Edits to a minibinder against an archaeal PC4 domain protein

The target is the transcriptional coactivator p15 (PC4) C-terminal domain-containing protein from a Candidatus Woesearchaeota archaeon: MTQENTNNGGMPEKKFSTGVIQATVWKNKGQSKDGQETEFRTISLQRRYTDKSGEWKSTNSMRINDLPKAALVLHKAYEYVVLKDIEQQEATAM

The starting design is a 94-residue minibinder: SDDDDEEYYIITVIIKDLGNLKNGEPAFEISIELKSVKTGNTFTISKPVGRKGFKEIMKEFAEEIIEELKDSDLDDDDAKAAIKLLKKLIKELS

Modelled complex:
């Protein structure tokens, strides 16, 4: 049951945050041309904010002063993805 | 023209698994796009990398953010602090 953020069509795997800036690693499935299952990952960056009524919202737009934090969390998410795929390549061998 | 326009940026990251190289090491195609909403200007990195190359992509992205900060209307102290954070990240990636 994956219902946190499904706009990528995948399944959230890991989140990294600093303040209101979040990076989410999504694990997605696809198919090669011969029908074999493949996996790929995307990283979405979001900024959390409150609207006029006090409700928390998310946006994919960053202000200039959000970019350093976005780079920091992106680095962590990216490092996770690369190191995780290396660890799991033996598990996907036939 | 509008006084309410803030500078916003959209960051898009895609990581695709390219399988293994001839020597058995995993390879990835990594795409990072930084887009200024106000100007439409776009910085893009898209290239295949192995384990070693992912750090270079993150350094290049952090360096682009430093250039955006230098060109921004942020207060000098805020810009200097943000650049210091990004330079520390770049050093870590070296």
């Amino acid at each position: 049951m994956t219902q946190e953020n499904t706009n990528n069509g995948g399944m959230p795997e890991k989140k990294f945050s600093t303040g209101v800036i979040q990076a989410t690693v999504w694990k997605n499935k696809g198919q090669s041309k011969d029908g074999q299952e493949t996996e790929f990952r995307t990283i979405s960056l979001q900024r959390r904010y409150t609207d006029k009524s006090g409700e928390w919202k998310s946006t994919n737009s960053m202000r200039i002063n959000d970019l350093p934090k976005a780079a920091l969390v992106l680095h962590k998410a990216y490092e996770y993805v690369v190191l995780k795929d290396i660890e799991q390549q033996e598990a996907t061998a036939m | 023209s509008d006084d309410d326009d803030e500078e916003y940026y959209i960051i898009t990251v895609i990581i695709k698994d390219l399988g293994n190289l001839k020597n058995g090491e995993p390879a990835f195609e990594i795409s990072i796009e930084l887009k200024s909403v106000k100007t439409g200007n776009t910085f893009t990195i898209s290239k295949p990398v192995g384990r070693k190359g992912f750090k270079e992509i993150m350094k290049e992205f952090a360096e682009e953010i430093i250039e955006e900060l230098k060109d921004s209307d942020l207060d000098d102290d805020d810009a200097k602090a943000a650049i210091k954070l990004l330079k520390k990240l770049i050093k870590e990636l070296s």

The site combines a target strand around Arg41 to Leu45, a loop from Asn60 to Arg63, and a largely nonpolar helical surface from Ile64 to Ile86. The binder's first strand pairs with the target's backbone, while its second strand and its second and third helices cover the helical surface.

All structures and binding effects here are computed, and none is measured. Each mutant carries one edit to the binder and is compared with the parent sequence, meaning the best design so far.

What would you expect the prediction to be for E6Q, in the binder's first helix?

Result: Expect roughly unchanged binding. Glu6 only grazes the target's Arg63, while Gln6 rests against it. Neither the closer contact nor the lost negative charge seems to matter much, and the parent sequence stays.

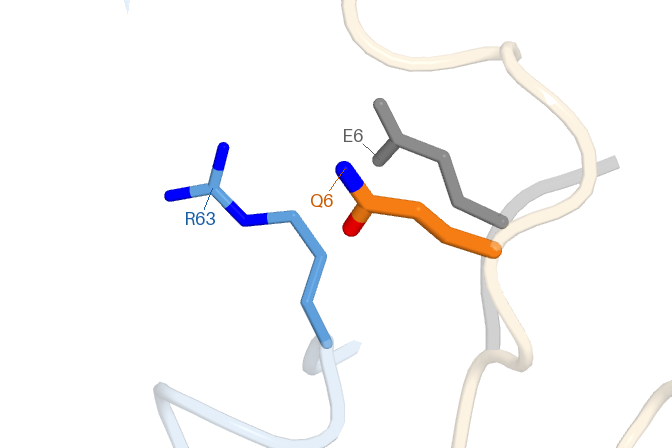
E6Q beside the target's Arg63, with the old side chain gray, the new one orange and target residues blue. Only one of the repeated predictions is pictured each time, with dashes for its possible hydrogen bonds; the discussion ignores those that don't recur across predictions.

Is predicted binding up, down or flat after F28W, in the second strand?

Result: Up, in the prediction. Phe28 lies against the target's Val82 and Asp85. Tryptophan keeps both contacts and adds a hydrogen bond to Asp85. Its ring NH, which phenylalanine lacks, plausibly suits this border between nonpolar and charged surface. F28W is carried forward.

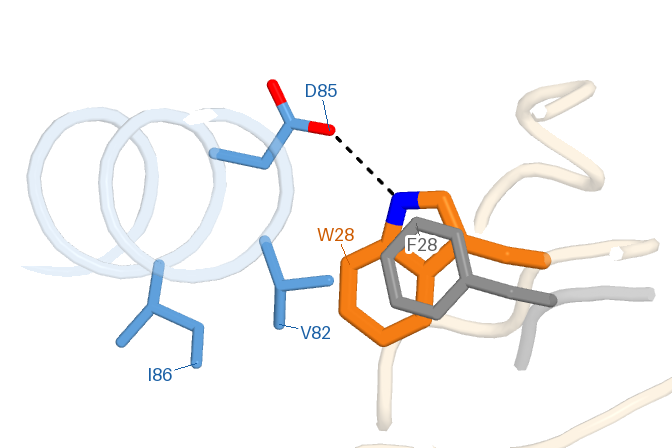
F28W with the target's Val82, Asp85 and Ile86.

How would you characterise the computed outcome of Y9N, in the first strand?

Result: Severely impaired binding is predicted. Tyr9 makes a backbone hydrogen bond with the target's Met62 and covers Ile64 and Leu67. With asparagine, the complex cannot be modelled reliably. A short polar side chain is probably a poor cover for those nonpolar residues. Tyr9 stays.

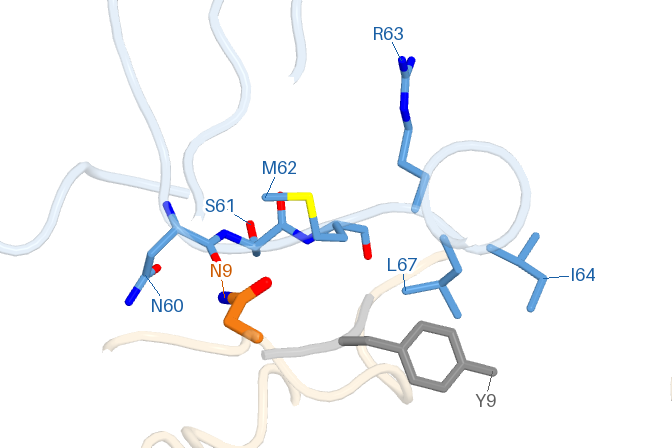
Y9N laid onto the earlier design's pose, with the target's Asn60 to Ile64 and Leu67.

Is predicted binding lost with V13A, further along the first strand?

Result: No, a gain is predicted. Val13 touches the target's Ile43 and Leu74. Alanine gives up the side-chain contact with Ile43 but keeps the backbone hydrogen bond to it, and still touches Leu74.

Nearby, the binder's Ile32 now reaches the target's Leu74 and Tyr78, and the backbone of the binder's Ser31 bonds to Tyr78. A smaller side chain may let the second strand settle closer. Some contacts go, including Trp28's hydrogen bond to the target's Asp85. V13A is carried forward.

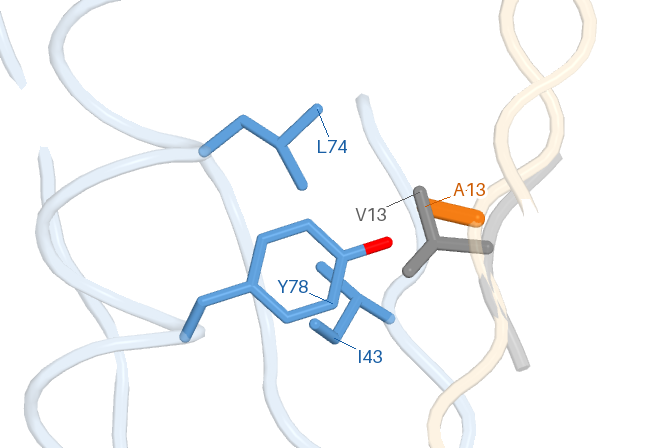
V13A with the target's Ile43, Leu74 and Tyr78.

Is Y9L, in the first strand, likely to make the binder stickier toward the target?

Result: No, it is predicted to be far less sticky. No trustworthy model of the complex emerges. Leucine is nonpolar, so greasiness alone apparently cannot replace tyrosine against the target's Ile64 and Leu67. The edit is dropped.

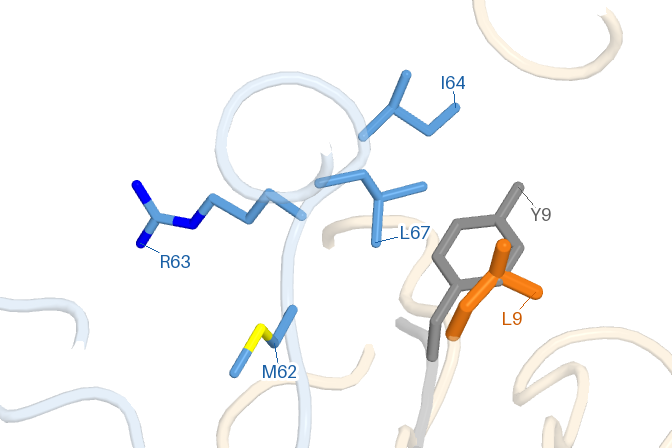
Y9L with the target's Met62, Arg63, Ile64 and Leu67.

What would you expect the prediction to be for I15H, also in the first strand?

Result: Expect much weaker binding. In the parent sequence, Ile15 pairs with the backbone of the target's Arg41 and touches Arg41, Tyr78 and Val81. The mutant has no dependable docked position, perhaps because a rigid polar ring fits this space badly. It is set aside.

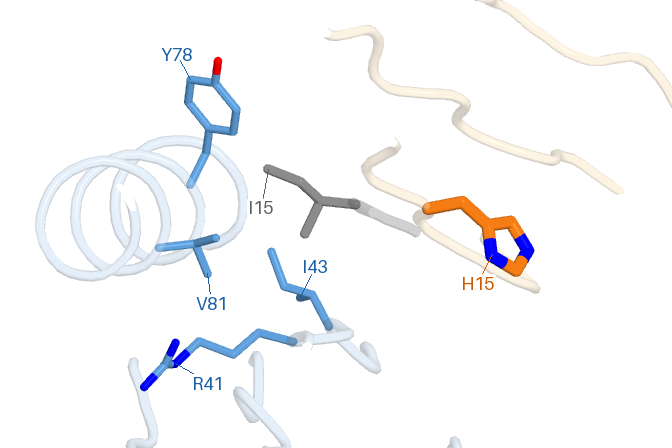
I15H with the target's Arg41, Ile43, Tyr78 and Val81.

Is predicted binding up, down or flat after L89R, in the third helix?

Result: Flat, as computed. Leu89 touches the target's Ala71, Leu72 and His75, whereas arginine keeps only His75. Elsewhere, some packing is lost, but the binder's Glu7 and Ile10 gain contacts along the target's Asn60 to Ile64 stretch. These shifts may offset each other. Leu89 stays.

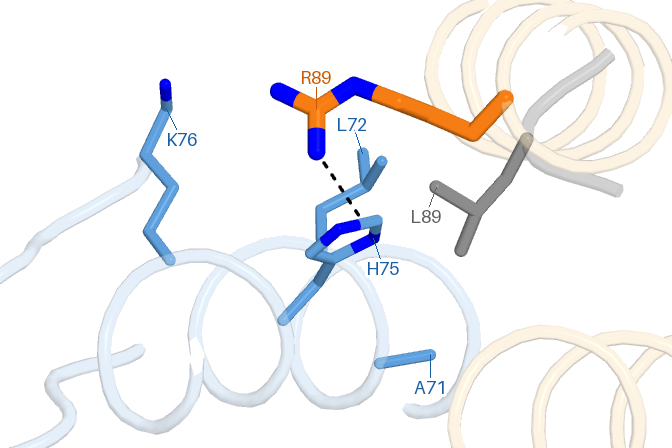
L89R with the target's Ala71, Leu72, His75 and Lys76.

How would you characterise the computed outcome of I15A, in the first strand?

Result: Improved binding is predicted. Alanine keeps the backbone bond to the target's Arg41 and the contact with Tyr78, while shedding isoleucine's side-chain contacts with Arg41 and Val81. The binder's Ala13 now touches Tyr78 too, and its Arg51 bonds to the backbone of the target's Val82.

Taken with the histidine mutant, this suggests that space is tight here. The gain comes even though the binder's Asp17 moves near the target's like-charged Glu39 and Trp28 leaves the target's Asp85. I15A is carried forward.

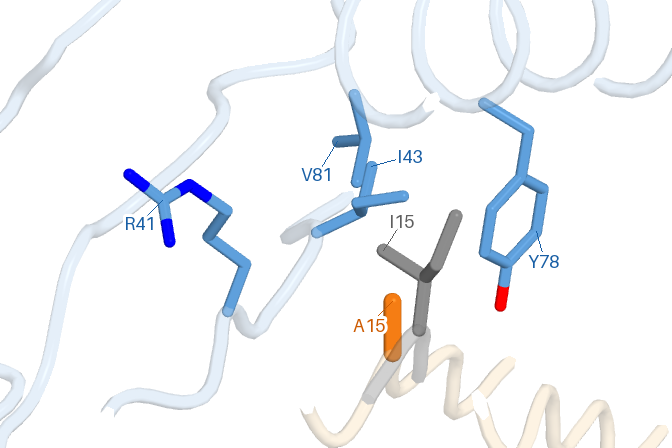
I15A with the target's Arg41, Ile43, Tyr78 and Val81.

Is predicted binding lost with Y9F, in the first strand?

Result: Yes, predicted binding declines steeply. Phenylalanine still touches the target's Ile64 but loses Leu67 and the backbone bond with Met62. Farther off, the binder's Arg51 loses its bonds to the target's Val82 and Asp85.

With asparagine, leucine and phenylalanine all faring badly, the position seems to need both ring and hydroxyl. The modelled contacts do not show what the hydroxyl does. Tyr9 stays.

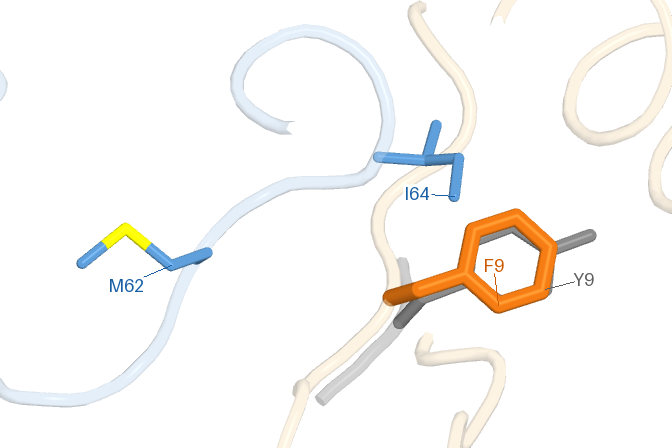
Y9F, with the old binder laid onto the new pose, beside the target's Met62 and Ile64.

Is F61Y, in the second helix, likely to make the binder stickier?

Result: No, it is expected to be far less sticky. Phe61 sits against the target's Ala71 and Leu74, and the tyrosine mutant yields no credible complex. The added hydroxyl may be crowded or left without a partner in this nonpolar patch. Phe61 stays.

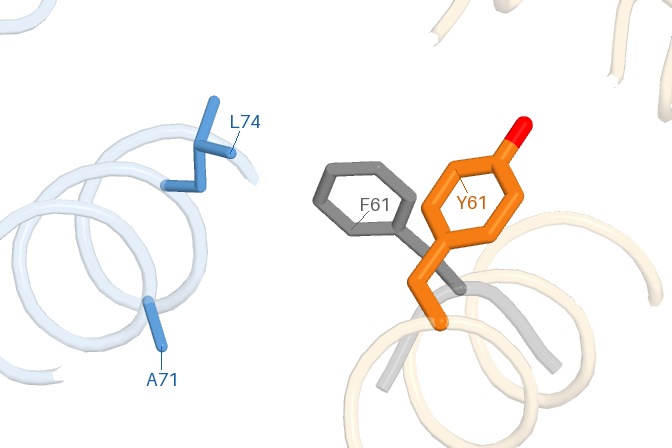
F61Y with the target's Ala71 and Leu74.

What would you expect the prediction to be for I32V, in the second strand?

Result: Expect about the same binding. Valine is one carbon smaller yet still reaches the target's Leu74 and Tyr78, so either branched side chain seems adequate. The parent sequence is kept.

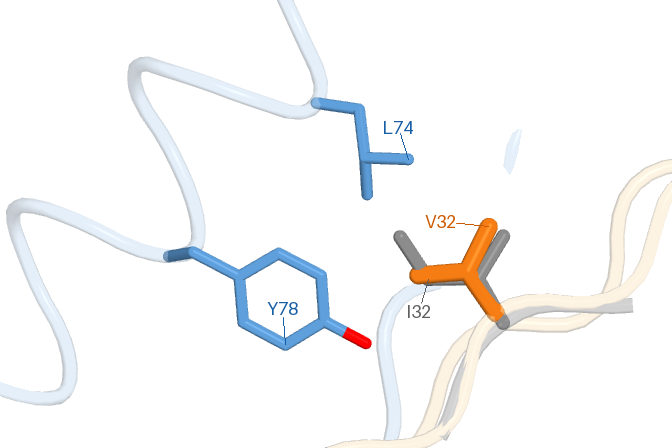
I32V with the target's Leu74 and Tyr78.

Is predicted binding up, down or flat after A13W, in the first strand?

Result: Sharply down, in the prediction. Ala13 fits against the target's Leu74 and Tyr78 while pairing with the backbone of Ile43. With tryptophan, the binder cannot be placed with confidence. Since alanine also outperforms valine, there is probably little room here. Ala13 stays.

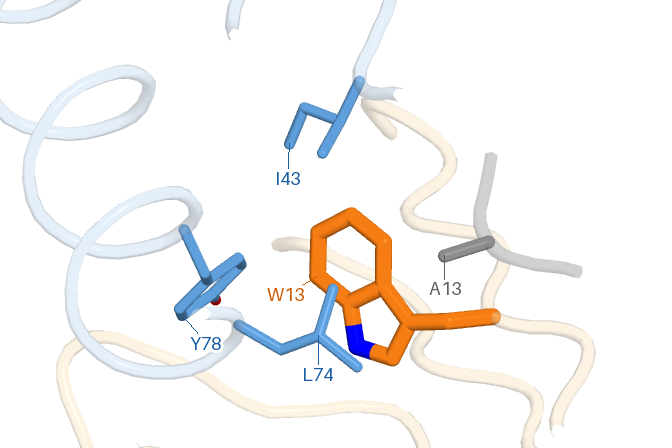
A13W with the target's Ile43, Leu74 and Tyr78.

How would you characterise the computed outcome of L86M, in the third helix?

Result: Essentially unchanged binding is predicted. Leu86 touches the target's Pro68, and the longer methionine reaches Ala71 as well. The binder's Leu85 loses its own contact with Pro68, so packing may simply be redistributed. The edit is not kept.

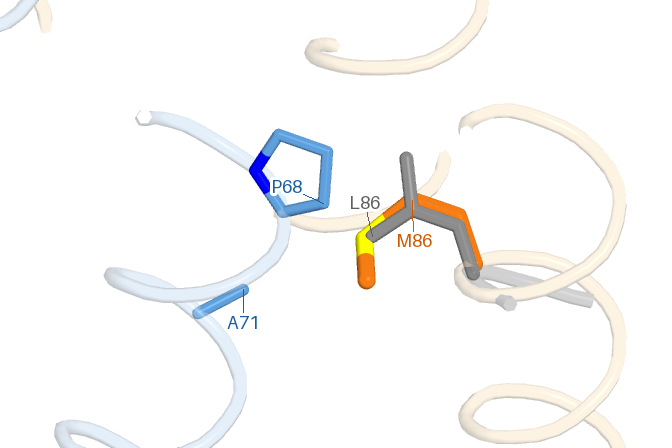
L86M with the target's Pro68 and Ala71.

Is predicted binding lost with R51I, in the loop before the second helix?

Result: Yes, predicted binding declines. Arg51 forms a salt bridge with the target's Asp85, bonds to the backbone of Val82 and touches Ile86. Isoleucine keeps only the Ile86 contact. The binder's Trp28 regains its hydrogen bond to Asp85, but that apparently cannot replace arginine's polar interactions. Arg51 stays.

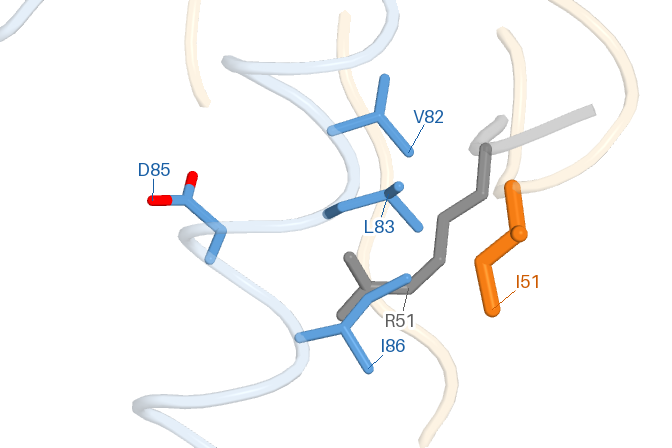
R51I with the target's Val82, Leu83, Asp85 and Ile86.

Is I30V, in the second strand, likely to make the binder stickier?

Result: No, it is likely less sticky in the model. Both side chains touch the target's Tyr78. However, the backbone of the binder's Ile14 loses its hydrogen bond to Tyr78, and Arg51 loses its bond to the target's Val82, although Trp28 gains some packing. Isoleucine's extra carbon may help hold this region in position. Ile30 stays.

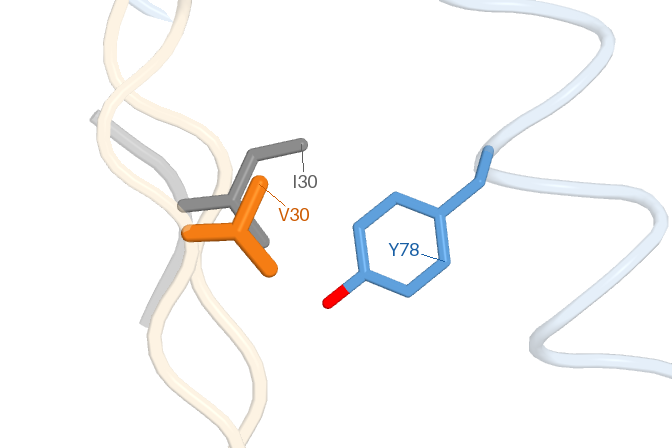
I30V with the target's Tyr78.

What would you expect the prediction to be for M58N, in the second helix?

Result: Expect weaker binding. Met58 spans the target's Ala71, Leu74, His75 and Tyr78. Asparagine reaches only His75, to which it forms a hydrogen bond. That bond seems a poor trade for broad nonpolar coverage, and Met58 stays.

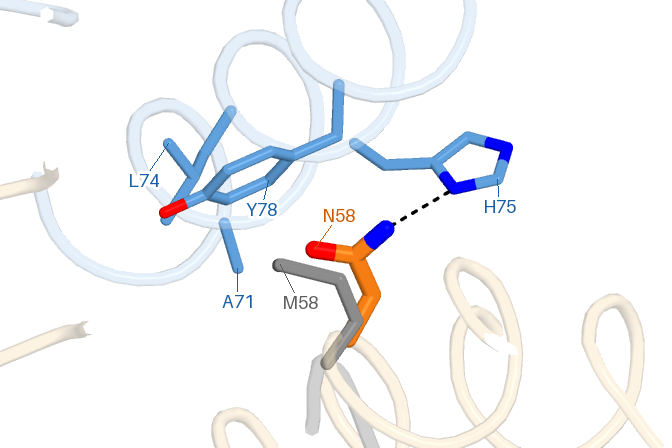
M58N with the target's Ala71, Leu74, His75 and Tyr78.

Is predicted binding up, down or flat after L86V, in the third helix?

Result: Flat, by the prediction. Valine keeps leucine's contact with the target's Pro68, with small packing shifts elsewhere. Together with the methionine mutant, this suggests tolerance for nonpolar side chains of different sizes. Leu86 stays.

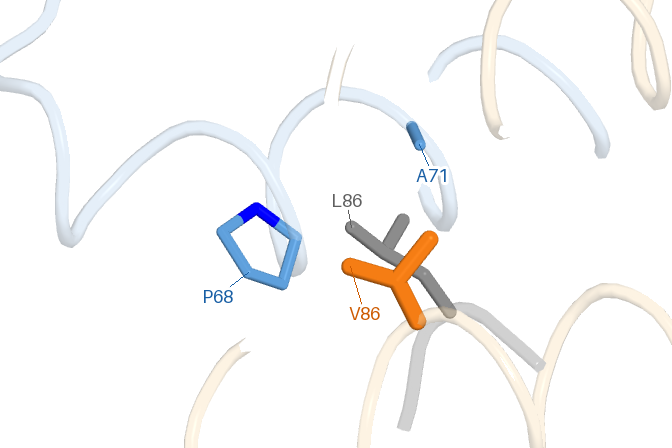
L86V with the target's Pro68 and Ala71.

The best design overall carries V13A+I15A+F28W. Its modelled interface is confident, and it is predicted to bind far better than the starting design. Its sequence is: SDDDDEEYYIITAIAKDLGNLKNGEPAWEISIELKSVKTGNTFTISKPVGRKGFKEIMKEFAEEIIEELKDSDLDDDDAKAAIKLLKKLIKELS

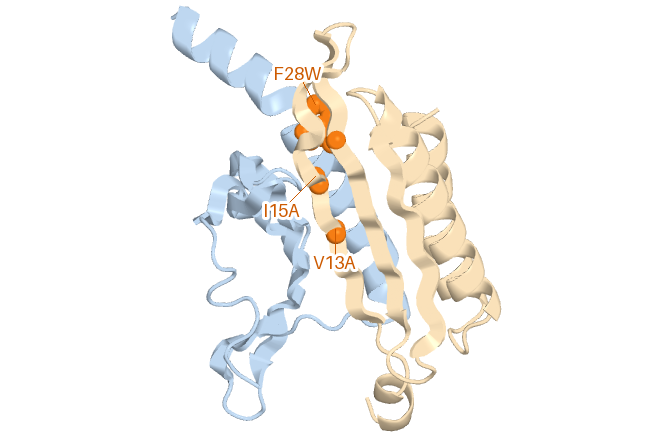
The whole final complex, with the target pale blue, the binder pale orange and the side chains that differ from the start as orange spheres.

The predictions favor a binder whose first strand pairs with the target's backbone at Glu39, Arg41, Ile43 and Met62. Along that strand, they favor alanine at positions 13 and 15, beside the target's Tyr78, and tyrosine at position 9, over the target's Ile64 and Leu67.

Against the target's helical surface from Ala71 to Tyr78, they favor nonpolar cover from the binder's Ile30, Met58 and Phe61, with isoleucine or valine at 32. Near the target's Val82 and Asp85, they favor Trp28 for packing and Arg51 for a salt bridge and a backbone hydrogen bond. Binder positions 6, 86 and 89 tolerate the edits tried, without predicted gain.

The changes to avoid, according to the predictions, are bulky rings at binder positions 13 or 15, replacing Tyr9, adding a hydroxyl at 61, trimming Ile30, removing the charge at 51 and putting a short polar side chain at 58.